Client: The target is a protein-tyrosine-phosphatase from Bacillales, possibly one domain of it: MVSVLFVCLGNICRSPMAEAIFRAKVKAGNLEGVIEVDSAGTGDWHTGKKPHEGTLSILSENNIDSDGLKARQFTAEDREYDYIVAMDSSNEQHVMEMLEKEHHGKVFKLLSLIEESDLQDVPDPYYTGNFQEVYELVETGCGLLLNKIIKDNGLKEGNTYGKQ

The starting binder is a 91-residue minibinder: MSEELRRLAKGAFEILRERGNEEARRFADWMLRHLDLFEEYPVPYGPPLRDFLRENGFEELAERVERVIKEDSEEYRERLAAAIRRARAAQ

Predicted starting complex, target first:
């Protein structure tokens, strides 16, 4: 019953990548019955579209399932998610402006989970062309996120493997 | 920071809102209403702005946007490389 939402600008590059990576980690930990995940964009111009081909390619290269990923806009109804994870500062600020203050405590940036890091924003791979480096950042953040959620909720992995 | 990108982008969004196809107008209208969200980190809208400009026939403006993005990016890329190294070491 723990729900996680990843949010970026267009919901075709960063947040669907994070959704797919995180879902794979949840599955690997046998937590699919306990943790659910989705993604959304703060903008609406890509609604209904599949992820960017670069995102699909990097997921495929890493044997991560991307079936069913489809862009949608973040709305006020998304306040019901337990964790609202922004990719960058503009995403975080927009979500904060849409939600009442009582929900602000569950909104944070993915990279804020990396201790003592100056980098708080996941870069847009559409700009850099480097989907591999974005994949590495998001994969690291998602691993830390899963550990946080397990600890916060007193969850127990079925068979612990591959965790660092 | 990216004063040039911000000024160029606003003008480009206004052009797309007025003269772009439906998708470009929706994008531009949204961006113009939320421009303050990107004061410190404008990079996320650069690539979609460039692409909408090209798709709607504004190639020279798209090239200007691309040049400004490249000029802004070097310091950020150095910080990104350092952050990636730290993130990988934490794994």

Which site are we discussing?

Consultant: It spans the target's loops around L9, T42–K49 and I114–P123, and helical stretches around S89–E97, Y126–Y127 and E133–T140. Every structure and outcome here is predicted, not measured. The starting binder has no reliable placement on the target.

Client: The first step makes F27G, D51E and Y76F, in binder helices 2, 3 and 4.

Consultant: Together they are expected to reduce affinity. Neither version docks convincingly, so contacts offer no explanation.

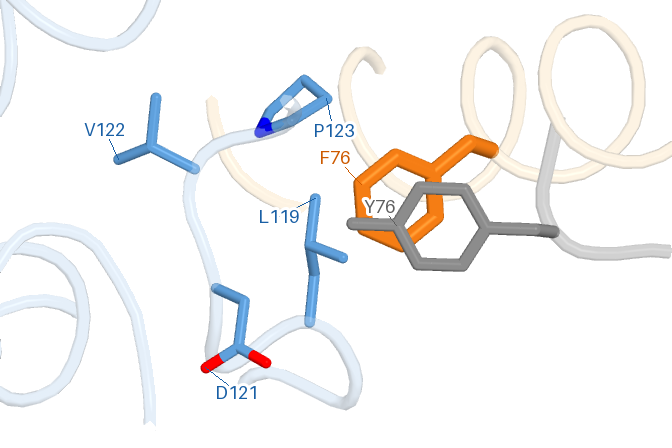
Y76F near target L119 and D121–P123, with the old side chain gray, the new one orange and target residues blue. In every panel, a dashed line is a polar contact in that particular model; a bond that most other predictions lack is treated as absent in the text.

Client: What about W30F, in helix 2?

Consultant: This mutation is expected to enhance affinity. A defined pose appears, with F30 against target L9, T42, G43, W45 and H94. The smaller ring probably fits where tryptophan is too bulky. This becomes the parent sequence, on which further mutations are made.

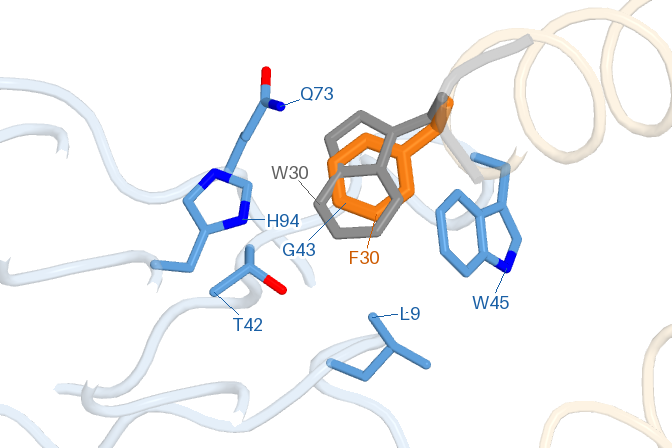
W30F among target L9, T42, G43, W45 and H94.

Client: Next is Y76R.

Consultant: Affinity is expected to fall. Y76 rests on target Y127 and T128, and with arginine the pose becomes uncertain. A flexible, charged chain may be a poor substitute for that ring.

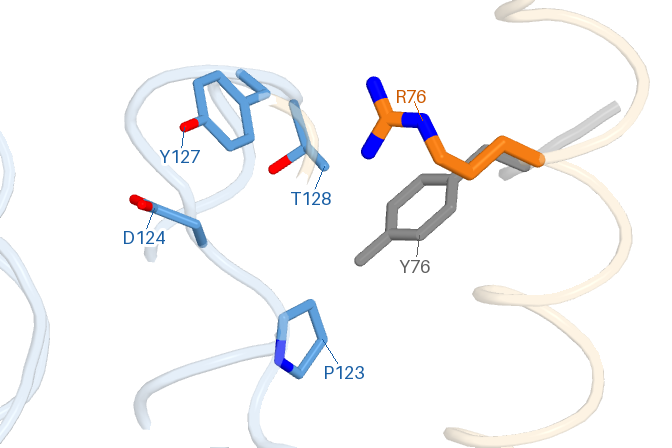
Y76R beside target Y127 and T128.

Client: And Y76R with P47E, in helix 3?

Consultant: The pair is expected to reduce affinity sharply. P47 lies against target Y126 and Y127, so both mutations alter contacts with one patch, and no dependable pose remains.

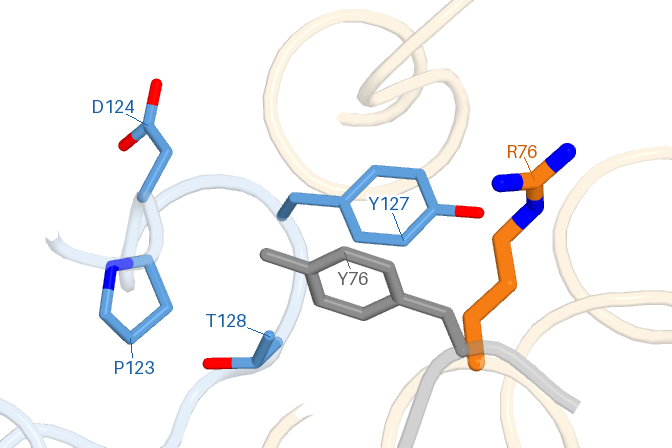
Y76R laid onto the earlier pose, near target Y127 and T128.

Client: How about P47F, S73D and Y76S?

Consultant: Predicted affinity is essentially unchanged. The binder shifts: F47 keeps target Y127, positions 73 and 76 disengage, and binder E40 and Y41 gain hydrogen bonds to target Q93. Gains may offset losses, and the parent sequence stays.

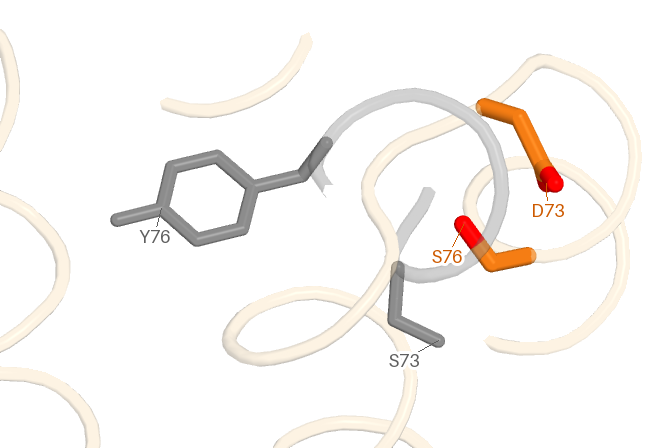
Y76S and S73D, with the old binder laid onto the new pose and no target residue close enough to draw.

Client: Suppose we make L37R, A83W and Q91T.

Consultant: Reduced affinity is expected, and the placement becomes unreliable. In the parent sequence, L37 contacts target Q93 and H94, A83 meets target L119, and Q91 grazes target T140. Added charge or bulk could be responsible, but no mutation is isolated.

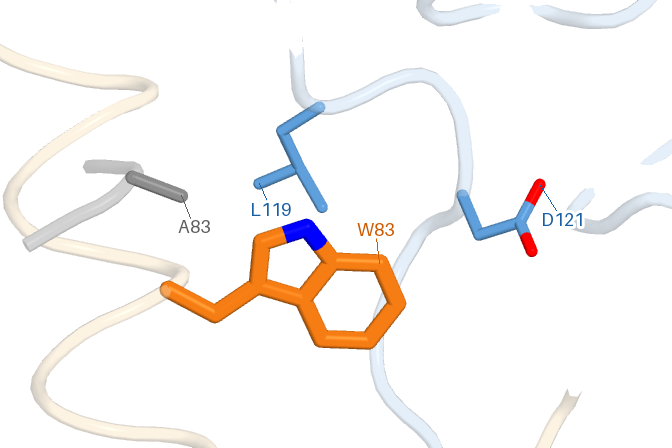
A83W near target L119 and D121.

Client: What do Y41F, V43G and Y76S do?

Consultant: They are expected to reduce affinity greatly, leaving no settled pose. Y41, which lies against target S89, S90 and Q93, loses its hydroxyl, and position 76 loses its ring. Glycine may also loosen helix 3, where V43 only brushes the target.

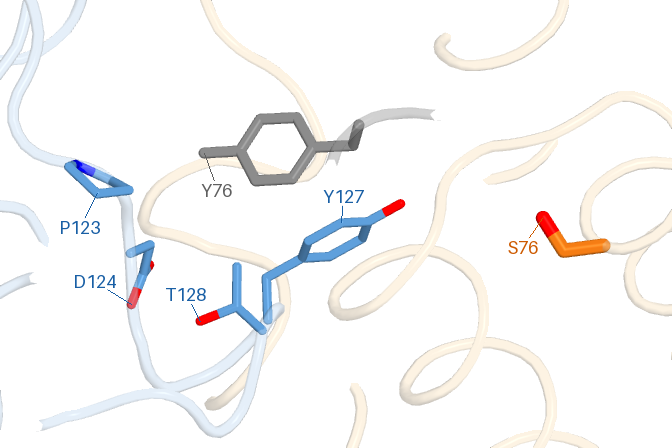
Y76S laid onto the earlier pose, near target Y127 and T128.

Client: Now take P47E, V68I and A87V.

Consultant: This set is expected to enhance affinity, and all three carry forward. In a shifted pose, E47 retains target Y127, and binder Y41 hydrogen-bonds to target Q93. A87 only skims target S117, whereas the larger V87 reaches target E136 and T140. I68 makes no lasting target contact, and the credit cannot be divided.

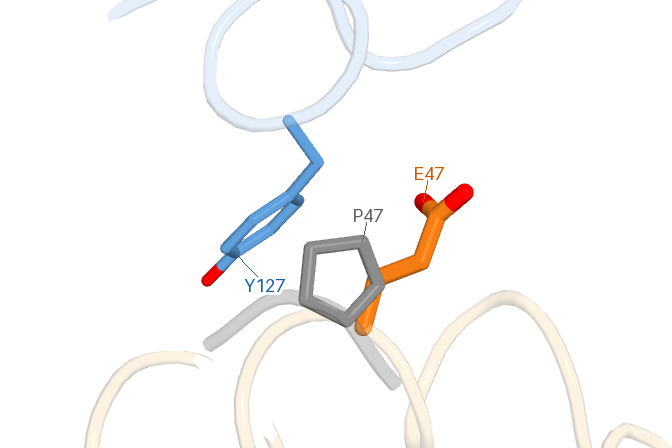
P47E beside target Y127, with the old binder laid onto the new pose.

Client: How does Y76R fare in this background?

Consultant: It is again expected to reduce affinity. Y76 lightly touches target L119 and P123, while arginine grazes only P123. Binder Y41 also loses its hydrogen bond to target Q93, so the effect may be partly indirect.

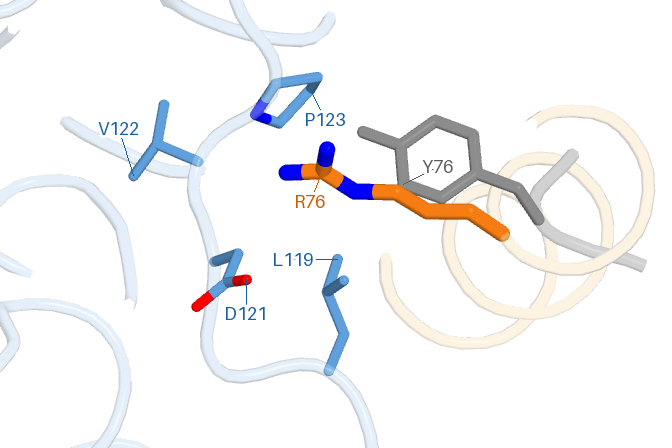
Y76R near target L119 and P123.

Client: What about L32E in helix 2 with R50M in helix 3?

Consultant: A large gain in affinity is expected, making this the parent sequence. Neither new residue holds steady contact with the target, and R50's faint touch on target Y127 disappears. Elsewhere, binder Y76 gains packing and a hydrogen bond with target D121, and binder L37 reaches target E97, though Y41's hydrogen bond goes. The pair may help by changing how the helices settle.

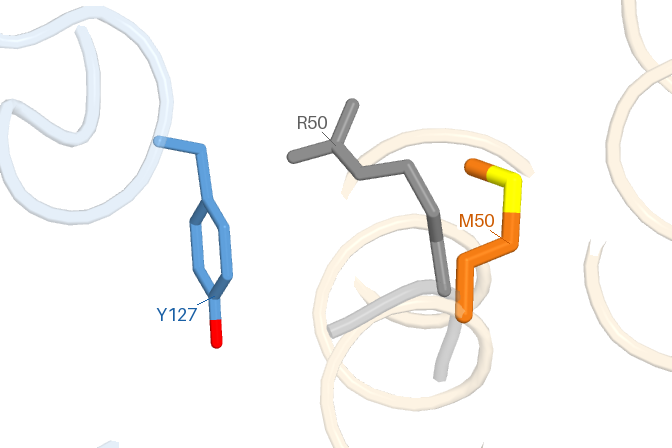
R50M near target Y127.

Client: And E47L alone?

Consultant: That is expected to reduce affinity substantially. Leucine still meets target Y127, but binder Y76 loses target D121. Glutamate perhaps supports the wider arrangement in a way that greasy contact does not.

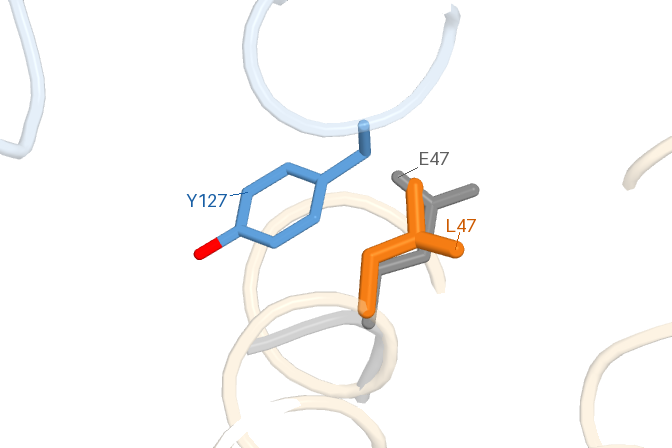
E47L beside target Y127.

Client: Consider E47F, Y76S and V87A.

Consultant: Expect much lower affinity. F47 keeps target Y127, but the shorter S76 and A87 give up target D121 and L119, respectively. Binder F30, L37 and I84 also shed contacts, suggesting a looser fit overall.

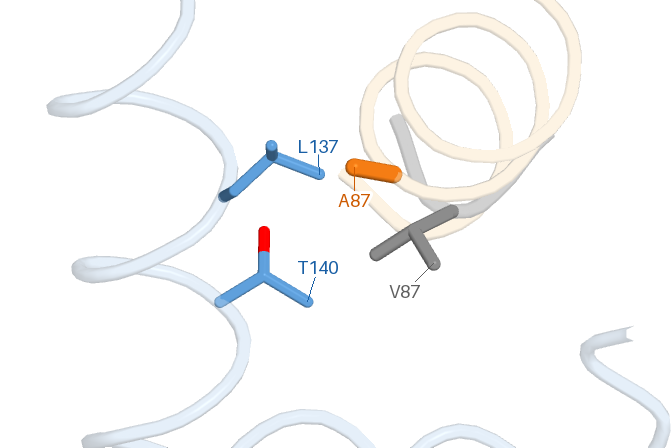
V87A near target L137 and T140, with the old binder laid onto the new pose.

Client: What happens with R26I, E47Y and R88Y?

Consultant: A steep drop in affinity is expected. R26 and R88 form salt bridges with target D44 and E136. I26 offers only packing and Y88 a hydrogen bond, while Y47 stays on target Y127. Losing the charge pairs plausibly hurts, though replacing E47 alone is already costly.

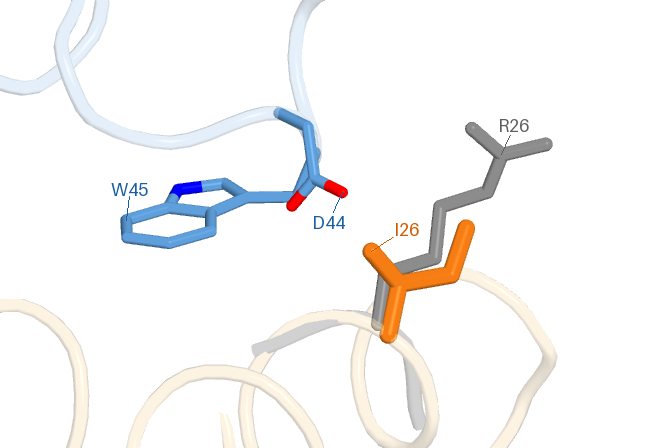
R26I beside target D44 and W45.

Client: Then L80M, I84Y and Q91T?

Consultant: These are expected to reduce affinity. M80 adds target D121 to its contact with P123. Y84 gains a hydrogen bond to target E136 but loses I84's hold on target L119, and T91 leaves target T140. Binder Y76 loses target D121, perhaps displaced by the reshaped helix face.

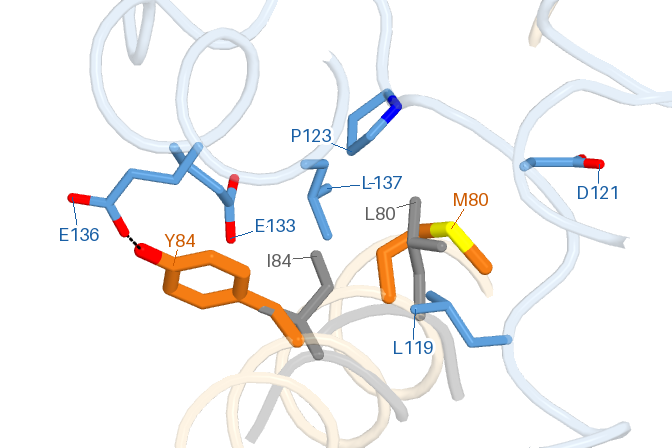
I84Y and L80M among target L119, D121, P123, E133, E136 and L137.

Client: How about R26K and P48V?

Consultant: The expectation is reduced affinity. Lysine keeps the positive charge and the contact with target W45, yet loses the bridge to target D44, so arginine's reach and shape may matter. V48 adds target W45 alongside Y127, but binder F30, L37 and P44 each lose a contact.

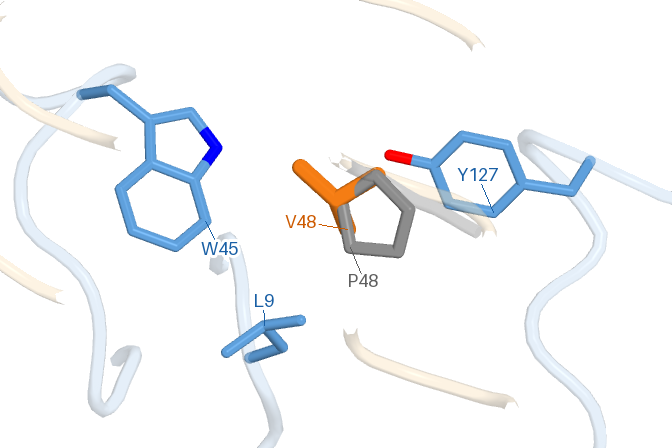
P48V near target L9, W45 and Y127.

Client: And F30Y, A83M and R88Q?

Consultant: Affinity is expected to stay about level, so the parent sequence stands. Y30 keeps the phenylalanine's contacts and adds hydrogen bonds to target T42 and H94. M83 trades target D118 and L119 for L111 and L137, while Q88 forfeits the bridge to target E136. These effects may cancel.

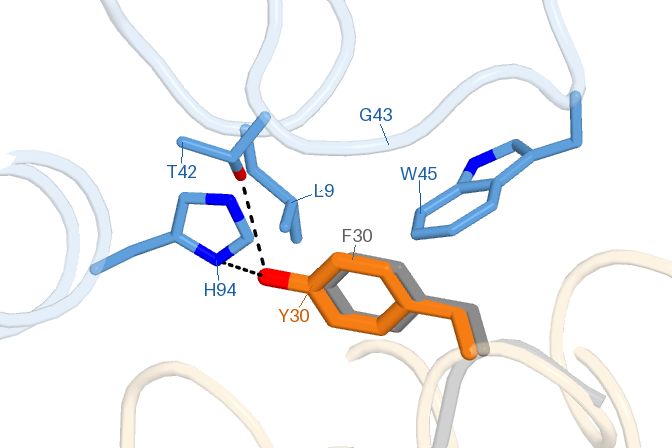
F30Y among target L9, T42, G43, W45 and H94.

Client: What does F27W do?

Consultant: It is expected to reduce affinity markedly. Both rings lie against target W45, but with tryptophan, binder R26 loses that residue and binder Y76 loses its hydrogen bond to target D121. The larger ring probably nudges the binder out of position.

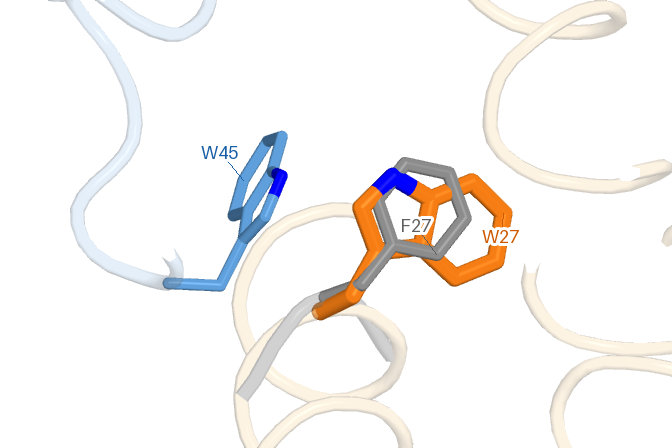
F27W beside target W45.

Client: Which design is best overall?

Consultant: The one carrying W30F, L32E, P47E, R50M, V68I and A87V. It has a confidently modelled interface and far higher expected affinity than the start.

Its sequence is: MSEELRRLAKGAFEILRERGNEEARRFADFMERHLDLFEEYPVPYGEPLMDFLRENGFEELAERVERIIKEDSEEYRERLAAAIRRVRAAQ

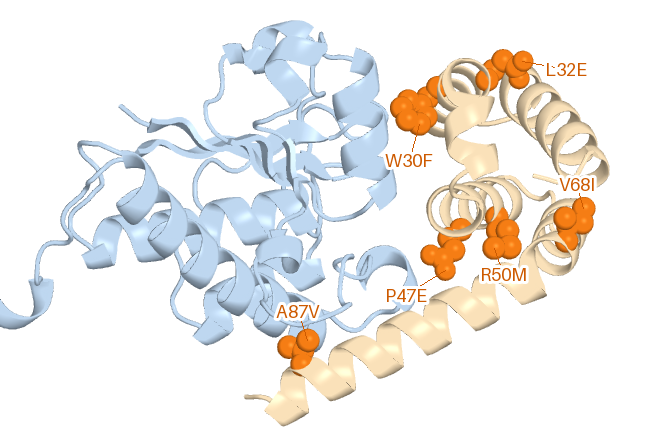
The final complex, with the target pale blue, the binder pale orange and the mutated side chains as orange spheres.

Client: So what does this target want from a binder?

Consultant: The predictions favor single aromatic rings around target W45: phenylalanine at binder 27 and 30, with tyrosine apparently tolerated at 30. They favor tyrosine at 76 for target D121, and glutamate at 47 beside target Y127. The E32 and M50 pair is worth keeping despite lacking steady target contacts.

In the best model, binder L37 and Y41 cover the target's S89–E97 helix, while compact nonpolar L80, A83, I84 and V87 meet the patch around target L119, P123 and L137. Binder E23, R26, R86 and R88 form salt bridges with target K49, D44, D118 and E136, respectively, though those roles are not tested singly.

The predictions argue against tryptophan at 27 or 30, arginine at 76 and leucine in place of E47. Less firmly, they discourage replacing R26 or putting a bulky ring at 84.